The surface that the nanobody covers is a protein loop and the helical stretches around it, where basic side chains lie close to hydrophobic ones. It belongs to a sirtuin-type deacetylase domain-containing protein from Syntrophorhabdaceae. All structures and effects on binding described here are a model's predictions, not measurements.

Target sequence: MADNATDRTNIEHSETAQRYDRLRKSIPFIRKPNVLLLTCGISGTFPNEVPLILQMVKEFDAFNEGNDPWNEHDFGAFDFRGEMIFWKIDDHKGHEGYELVLTVMLASEY

Starting nanobody: QVQLQESGGGLVQAGGSLRLSCAASGTIFSLLNIGWYRQAPGKERELVAGITSNGWISYADSVKSRFTISRDNAKNTVYLQMNSLKPEDTAVYYCAAFPEDDEDTDYWGQGTQVTVSS

The predicted pose of the binder on its target:
């Protein structure tokens, strides 16, 4: 099933993954037109640990076929002190003045 | 009108060390989030290390444990201590400042060359 169409699709997802990785690796300096959002659940549950959580988001590399089937690096999850943390990247394409939005949240807020 | 002056670049053998300095003027230094970026020929500029106004520090994976960023508010200066240098660290290094009170304005230094020979 590996043909030229599959190879071109993989190239497009790899380029998307590189673009999204550049955003994540820019933590803590994500600036307009991109934005980093922390939910109330994160700041309320871990008011003194946000830097540690953001470092784990920055360093996340546990992508696999189950959690990243399109190899776009647009979602991840990890455990932090008994809470499941999600992060995701959404491409707003300039709507509302934003391009990429990186959101960090509790899994219960998803 | 923030001005940034980098210094400390140069030629160094692999395994060596350099200390870059970024002196800031023209604003309240304690409000600046400051990052070191680098750009090698043919590559995109990448964040190497950053330190926020409230002291958050972050590093690129490729330099973690080898580089150390620090700030000295009394001297309005941010430092990047670069140890165990590798040829792939060769790049122009830029200091950038992102004022906490002005999210629309970014300031950049002119850059300092770091060359690591084998």

Numbering is sequential along each chain, not by an antibody scheme. The target's loop presents I27, P28, F29, R31, K32 and P33, and its helices present R19, R22, K25, S26, Q55 and K58. Every mutation is in the binder, and each step starts from the best design so far.

The first step is I51L in CDR2. The starting design has no reliable pose, so I51 has no contacts to assign. The thing to know about I51L is that it strengthens the predicted interaction, and it is kept. The leucine only grazes the target's F29, too little to explain the gain.

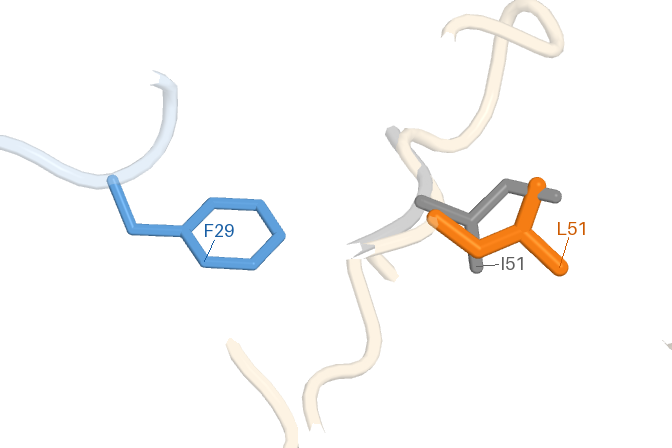
I51L near the target's F29, with the old side chain in gray, the new one in orange and target residues in blue. In every panel, a dashed line is a polar contact in that particular model; the text goes by what most predictions agree on, which may be fewer bonds.

In W56M+T105S, the CDR2 tryptophan being replaced rests against the target's P28, P51 and L54, and T105 in CDR3 makes a backbone hydrogen bond to the target's R31. With this pair, predicted binding goes down sharply. The model can no longer place the binder reliably. Losing a broad aromatic face may be responsible, but the mutations are not separated.

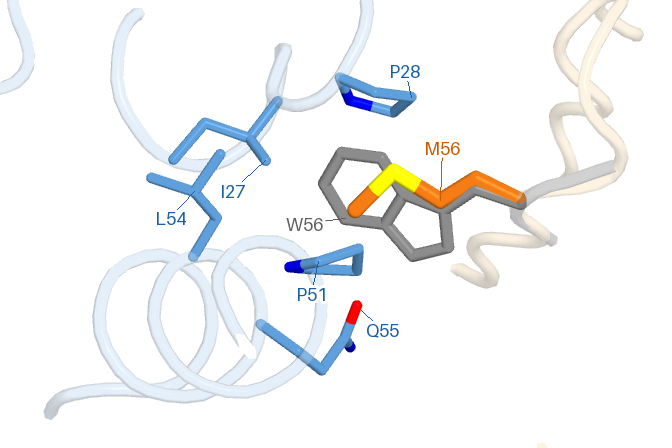
W56M superimposed on the earlier pose, with target residues I27, P28, P51, L54 and Q55.

S58M replaces a CDR2 serine that touches the target's P28 and hydrogen-bonds to its Q55 and K58. The change helps predicted binding and is carried forward. Methionine lies against the target's I27, P28, P51 and L54, while the binder's W56, Y59 and D61 pick up contacts. In this pose, covering the hydrophobic patch seems worth more than the serine's hydrogen bonds.

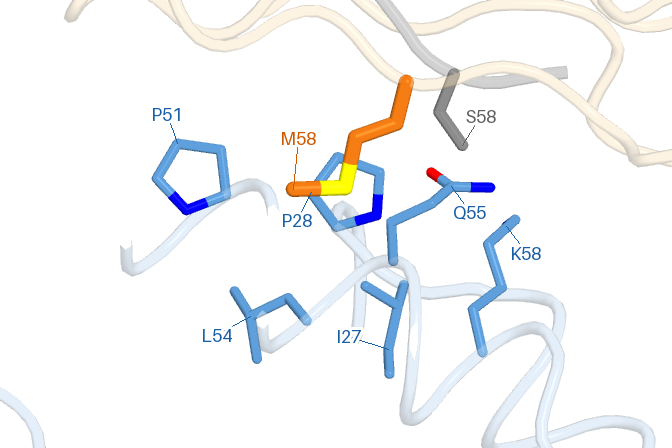
S58M among the target's I27, P28, P51, L54, Q55 and K58.

L51I+D106S restores the original isoleucine where leucine brushes the target's F29, and removes a CDR3 aspartate that forms a salt bridge with the target's R31. The pair weakens the modelled interaction. Isoleucine still brushes F29, but serine finds no lasting partner, and the binder's E44 loses its salt bridge to the target's R22. Either mutation could contribute.

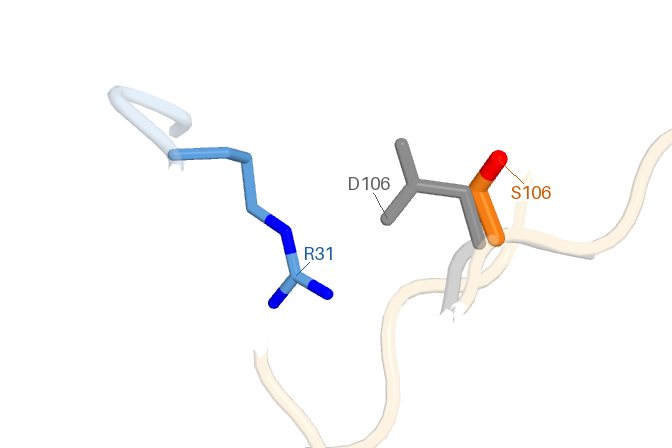
D106S beside the target's R31.

P99L alters a CDR3 proline with no persistent target contact. If you make it, computed binding falls steeply. Leucine makes no lasting contact either, yet the binder's W56 changes partners and M58 leaves the target's I27 and P51. Proline restricts the backbone, so it may hold CDR3 in a shape on which the wider interface depends.

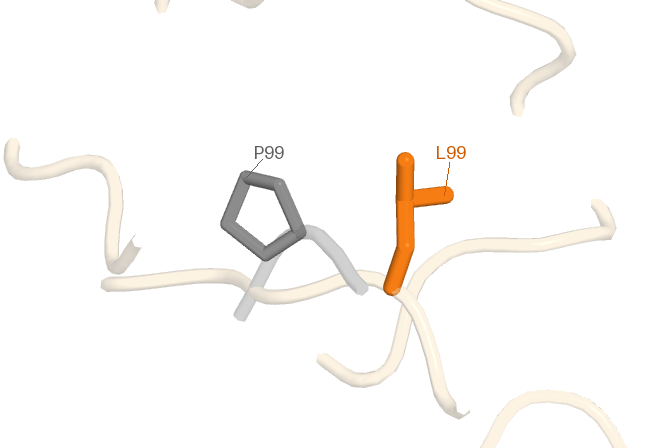
P99L, with no target residue near enough to draw.

W56F+M58N changes two CDR2 residues on the hydrophobic patch: W56 touches the target's V50, P51 and L54, and M58 its I27, P28, P51 and L54. The change helps predicted binding, and both mutations are kept.

The pose shifts. F56 now sits against the target's P28 and F29, while N58 touches F29 and hydrogen-bonds to the target's K58 and to the backbone of K25 and I27. In the binder's framework, Y37 gains the backbone of F29 and the side chain of R31, and E44 moves from R22 to R19. The pair appears to favor a closer fit to the loop, though neither mutation can be credited alone.

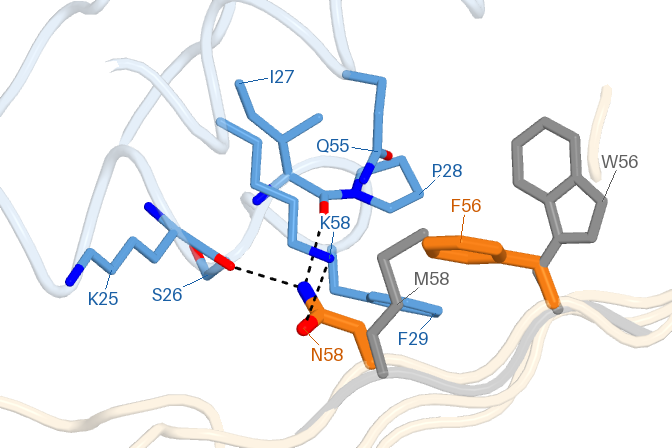
W56F+M58N, with the earlier binder superimposed on the variant's pose, beside the target's K25, I27, P28, F29 and K58.

F98T+D102S acts on CDR3, where F98 lies against the target's F29 and R31, and D102 just reaches R31. The pair greatly weakens the predicted interaction. Threonine retains only a glancing contact with R31, serine has no stable contact, and the binder's E103 and D104 lose their bonds to R31 and K32. The missing ring is a plausible cause.

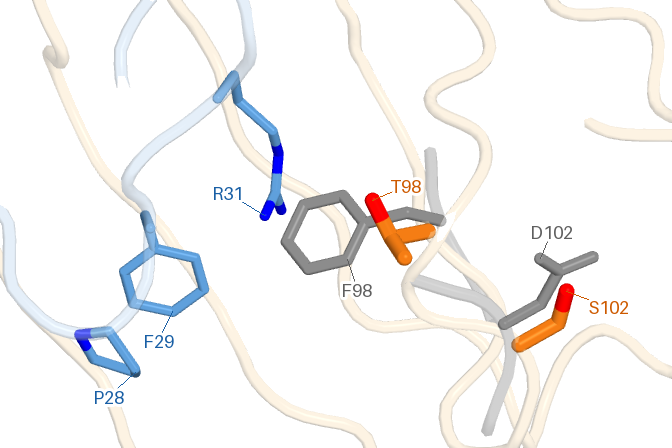
F98T+D102S near the target's P28, F29 and R31.

F98I changes that same ring between the target's F29 and R31, this time alone. With it, expected binding goes down heavily. Isoleucine reaches R31 but not F29, and the binder's R45, E103 and D104 lose polar contacts with R31 and K32. Hydrophobicity is apparently not enough: a flat ring can meet both another aromatic and an arginine.

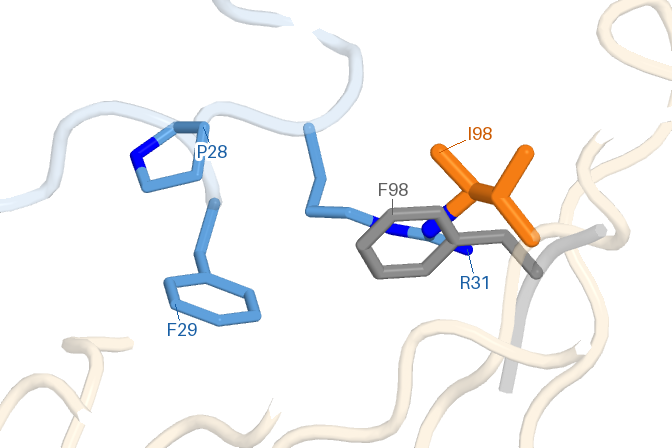
F98I with the target's P28, F29 and R31.

I34R+D106Y replaces a CDR1 isoleucine at the edge of the target's F29 and the aspartate paired with its R31. The change badly hurts predicted binding. No dependable pose remains. Both mutations make the binder more positive, which probably suits this basic surface poorly.

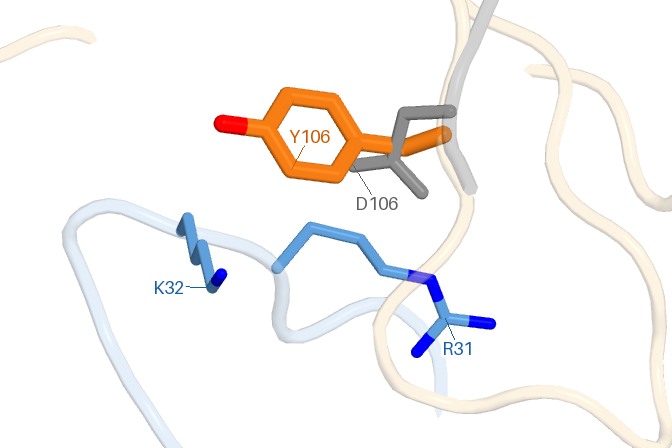
D106Y near the target's R31 and K32.

D106N addresses the salt bridge to the target's R31 by itself. The thing to know about it is that it severely weakens the modelled interaction. The binder's placement becomes uncertain. Because asparagine keeps roughly the shape of aspartate, the negative charge is likely what matters.

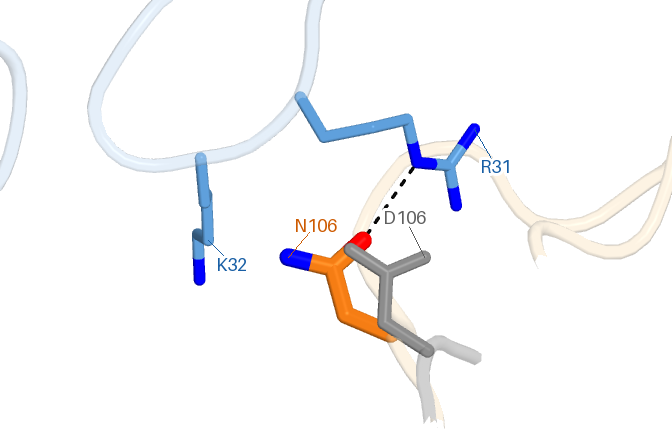
D106N alongside the target's R31 and K32.

N58Y+F98L replaces the asparagine bonded to the target's K58 and loop backbone, along with the ring touching F29 and R31. If you make both, predicted binding drops a long way. The model settles on no pose. Tyrosine may be too large for the asparagine's site and leucine lacks a ring, but their effects cannot be told apart.

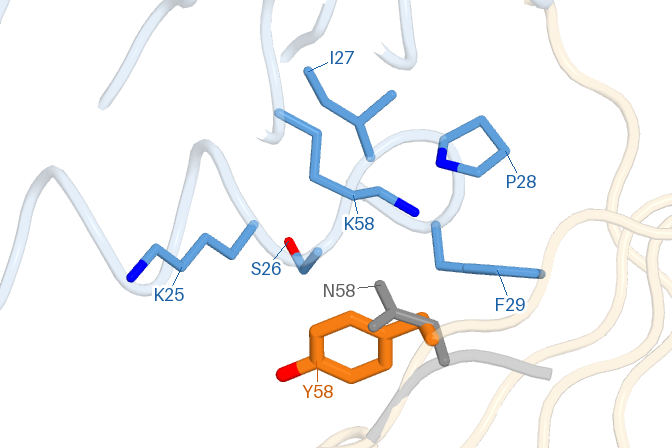
N58Y with the target's K25, S26, I27, P28, F29 and K58.

D106F puts an aromatic in place of the aspartate paired with the target's R31. The change strongly hurts computed binding. There is again no trustworthy pose. Although rings can stack on arginine, every substitution tried here removes the charge and fares worse, suggesting that this position needs the salt bridge.

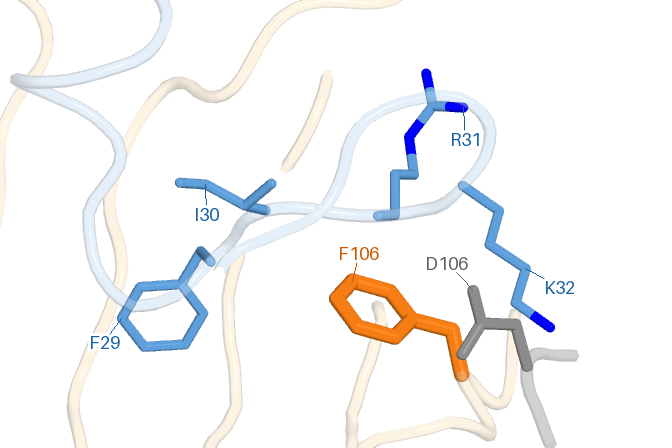
D106F beside the target's F29, I30, R31 and K32.

N58I replaces only the amide that touches the target's F29 and bonds to its K25, I27 and K58. It weakens the predicted interaction by a wide margin. The pose is no longer well defined. Methionine served here in the earlier arrangement, but the shifted one seems to need hydrogen bonds that an isoleucine side chain cannot make.

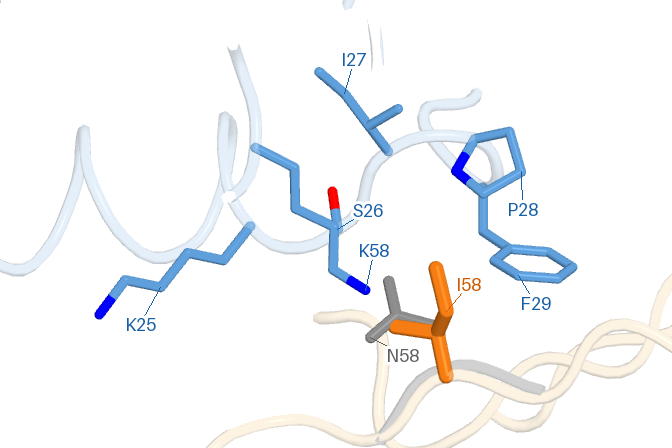
N58I superimposed on the earlier pose, with the target's K25, S26, I27, P28, F29 and K58.

I34V+N54S trims the CDR1 residue skimming the target's F29 and a CDR2 residue with no lasting target contact. If you make this pair, predicted binding goes up, and it becomes the best design so far. Valine still skims F29 and serine remains uninvolved, so the contacts do not account for the gain.

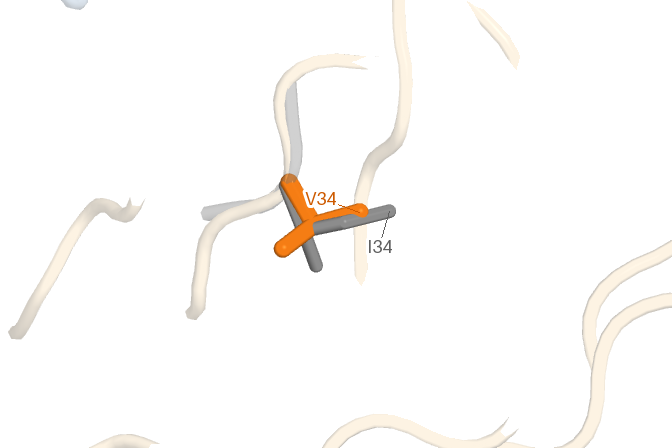
I34V, with no target residue close enough to be shown.

F56W returns tryptophan to the position where phenylalanine meets the target's P28 and F29. The change hurts expected binding considerably. Tryptophan gives up F29 and spreads over the target's I27, P28, P51 and L54, while the binder's Y37 loses its loop contacts and its K64 approaches the like-charged target K58. The larger ring seems to draw the binder back toward its earlier pose.

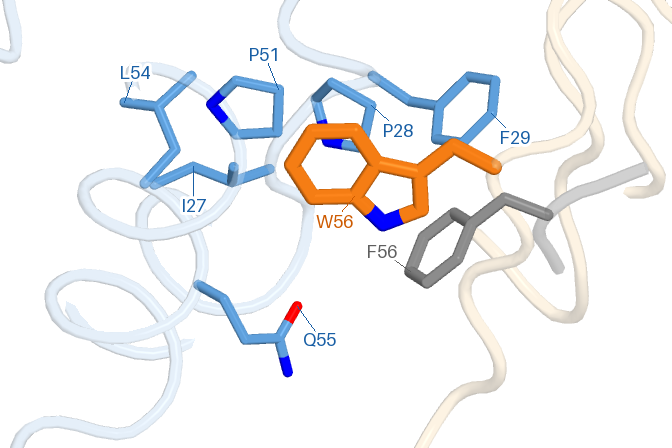
F56W among the target's I27, P28, F29, P51, L54 and Q55.

T52F+T105D replaces a CDR2 threonine resting on the target's F29 and a CDR3 threonine at the fringe of its R31. The pair greatly weakens the predicted interaction. No reliable pose is found. Phenylalanine may crowd F29, or the aspartate may disturb an already acidic CDR3.

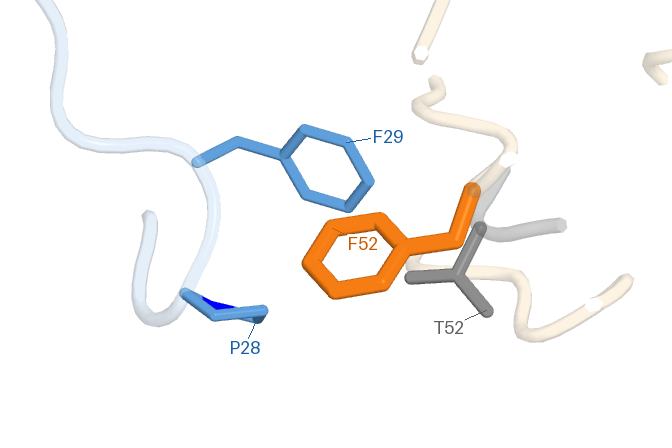
T52F near the target's P28 and F29.

N58I is tried again, now alongside V34 and S54, where the asparagine touches the target's F29 and bonds to the backbone of K25 and I27. With it, modelled binding goes far down. Isoleucine contacts the target's S26 and F29 without those hydrogen bonds, and the binder's F56 and Y37 lose packing on the loop. The asparagine thus appears to position its neighbors too.

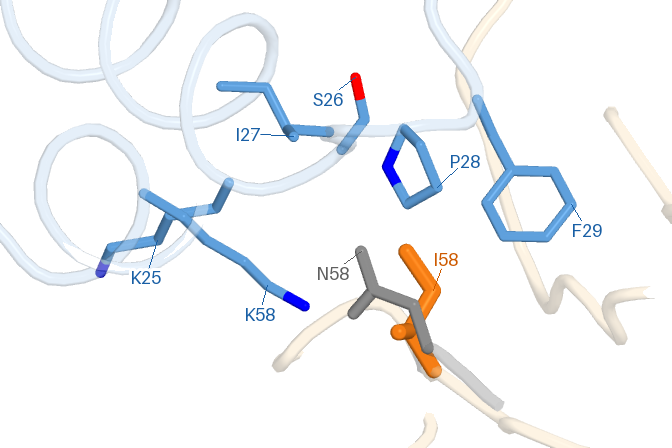
N58I beside the target's K25, S26, I27, P28, F29 and K58.

The best design overall carries I34V+I51L+N54S+W56F+S58N. It is predicted to bind far better than the start, with a confidently modelled interface.

Final nanobody: QVQLQESGGGLVQAGGSLRLSCAASGTIFSLLNVGWYRQAPGKERELVAGLTSSGFINYADSVKSRFTISRDNAKNTVYLQMNSLKPEDTAVYYCAAFPEDDEDTDYWGQGTQVTVSS

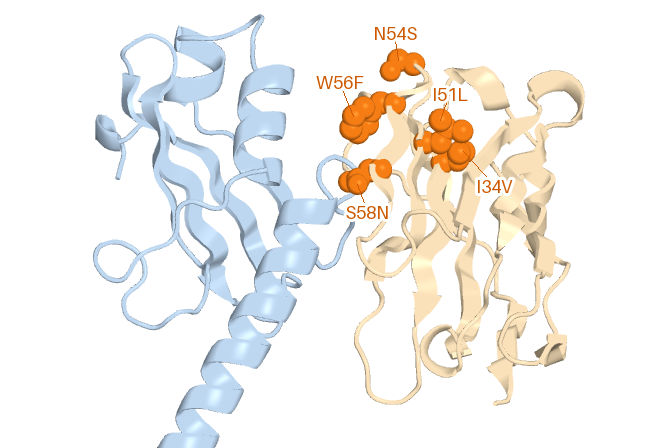
The final complex, with the target in pale blue, the binder in pale orange and side chains that differ from the start as orange spheres.

The predictions favor a binder that surrounds the target's F29 and meets the nearby basic residues with acids. Binder positions 56 and 98 do best with phenylalanine, 58 with an asparagine that bonds to the target's backbone, and 106 with an aspartate facing R31. The binder's L47 and T52 complete the packing on F29, Y37 and W108 flank R31, and R45 bonds to the backbone of K32. Its E44, E46, D61 and D104 pair with the target's R19, R22, K25 and K32 respectively, though none of these acids is mutated to test its importance.

The predictions also favor keeping the binder's L51 and P99, and V34 with S54 as a pair, despite little direct contact. In this pose they argue against a neutral residue at 106, a non-aromatic one at 98, a hydrophobic one at 58 and tryptophan at 56.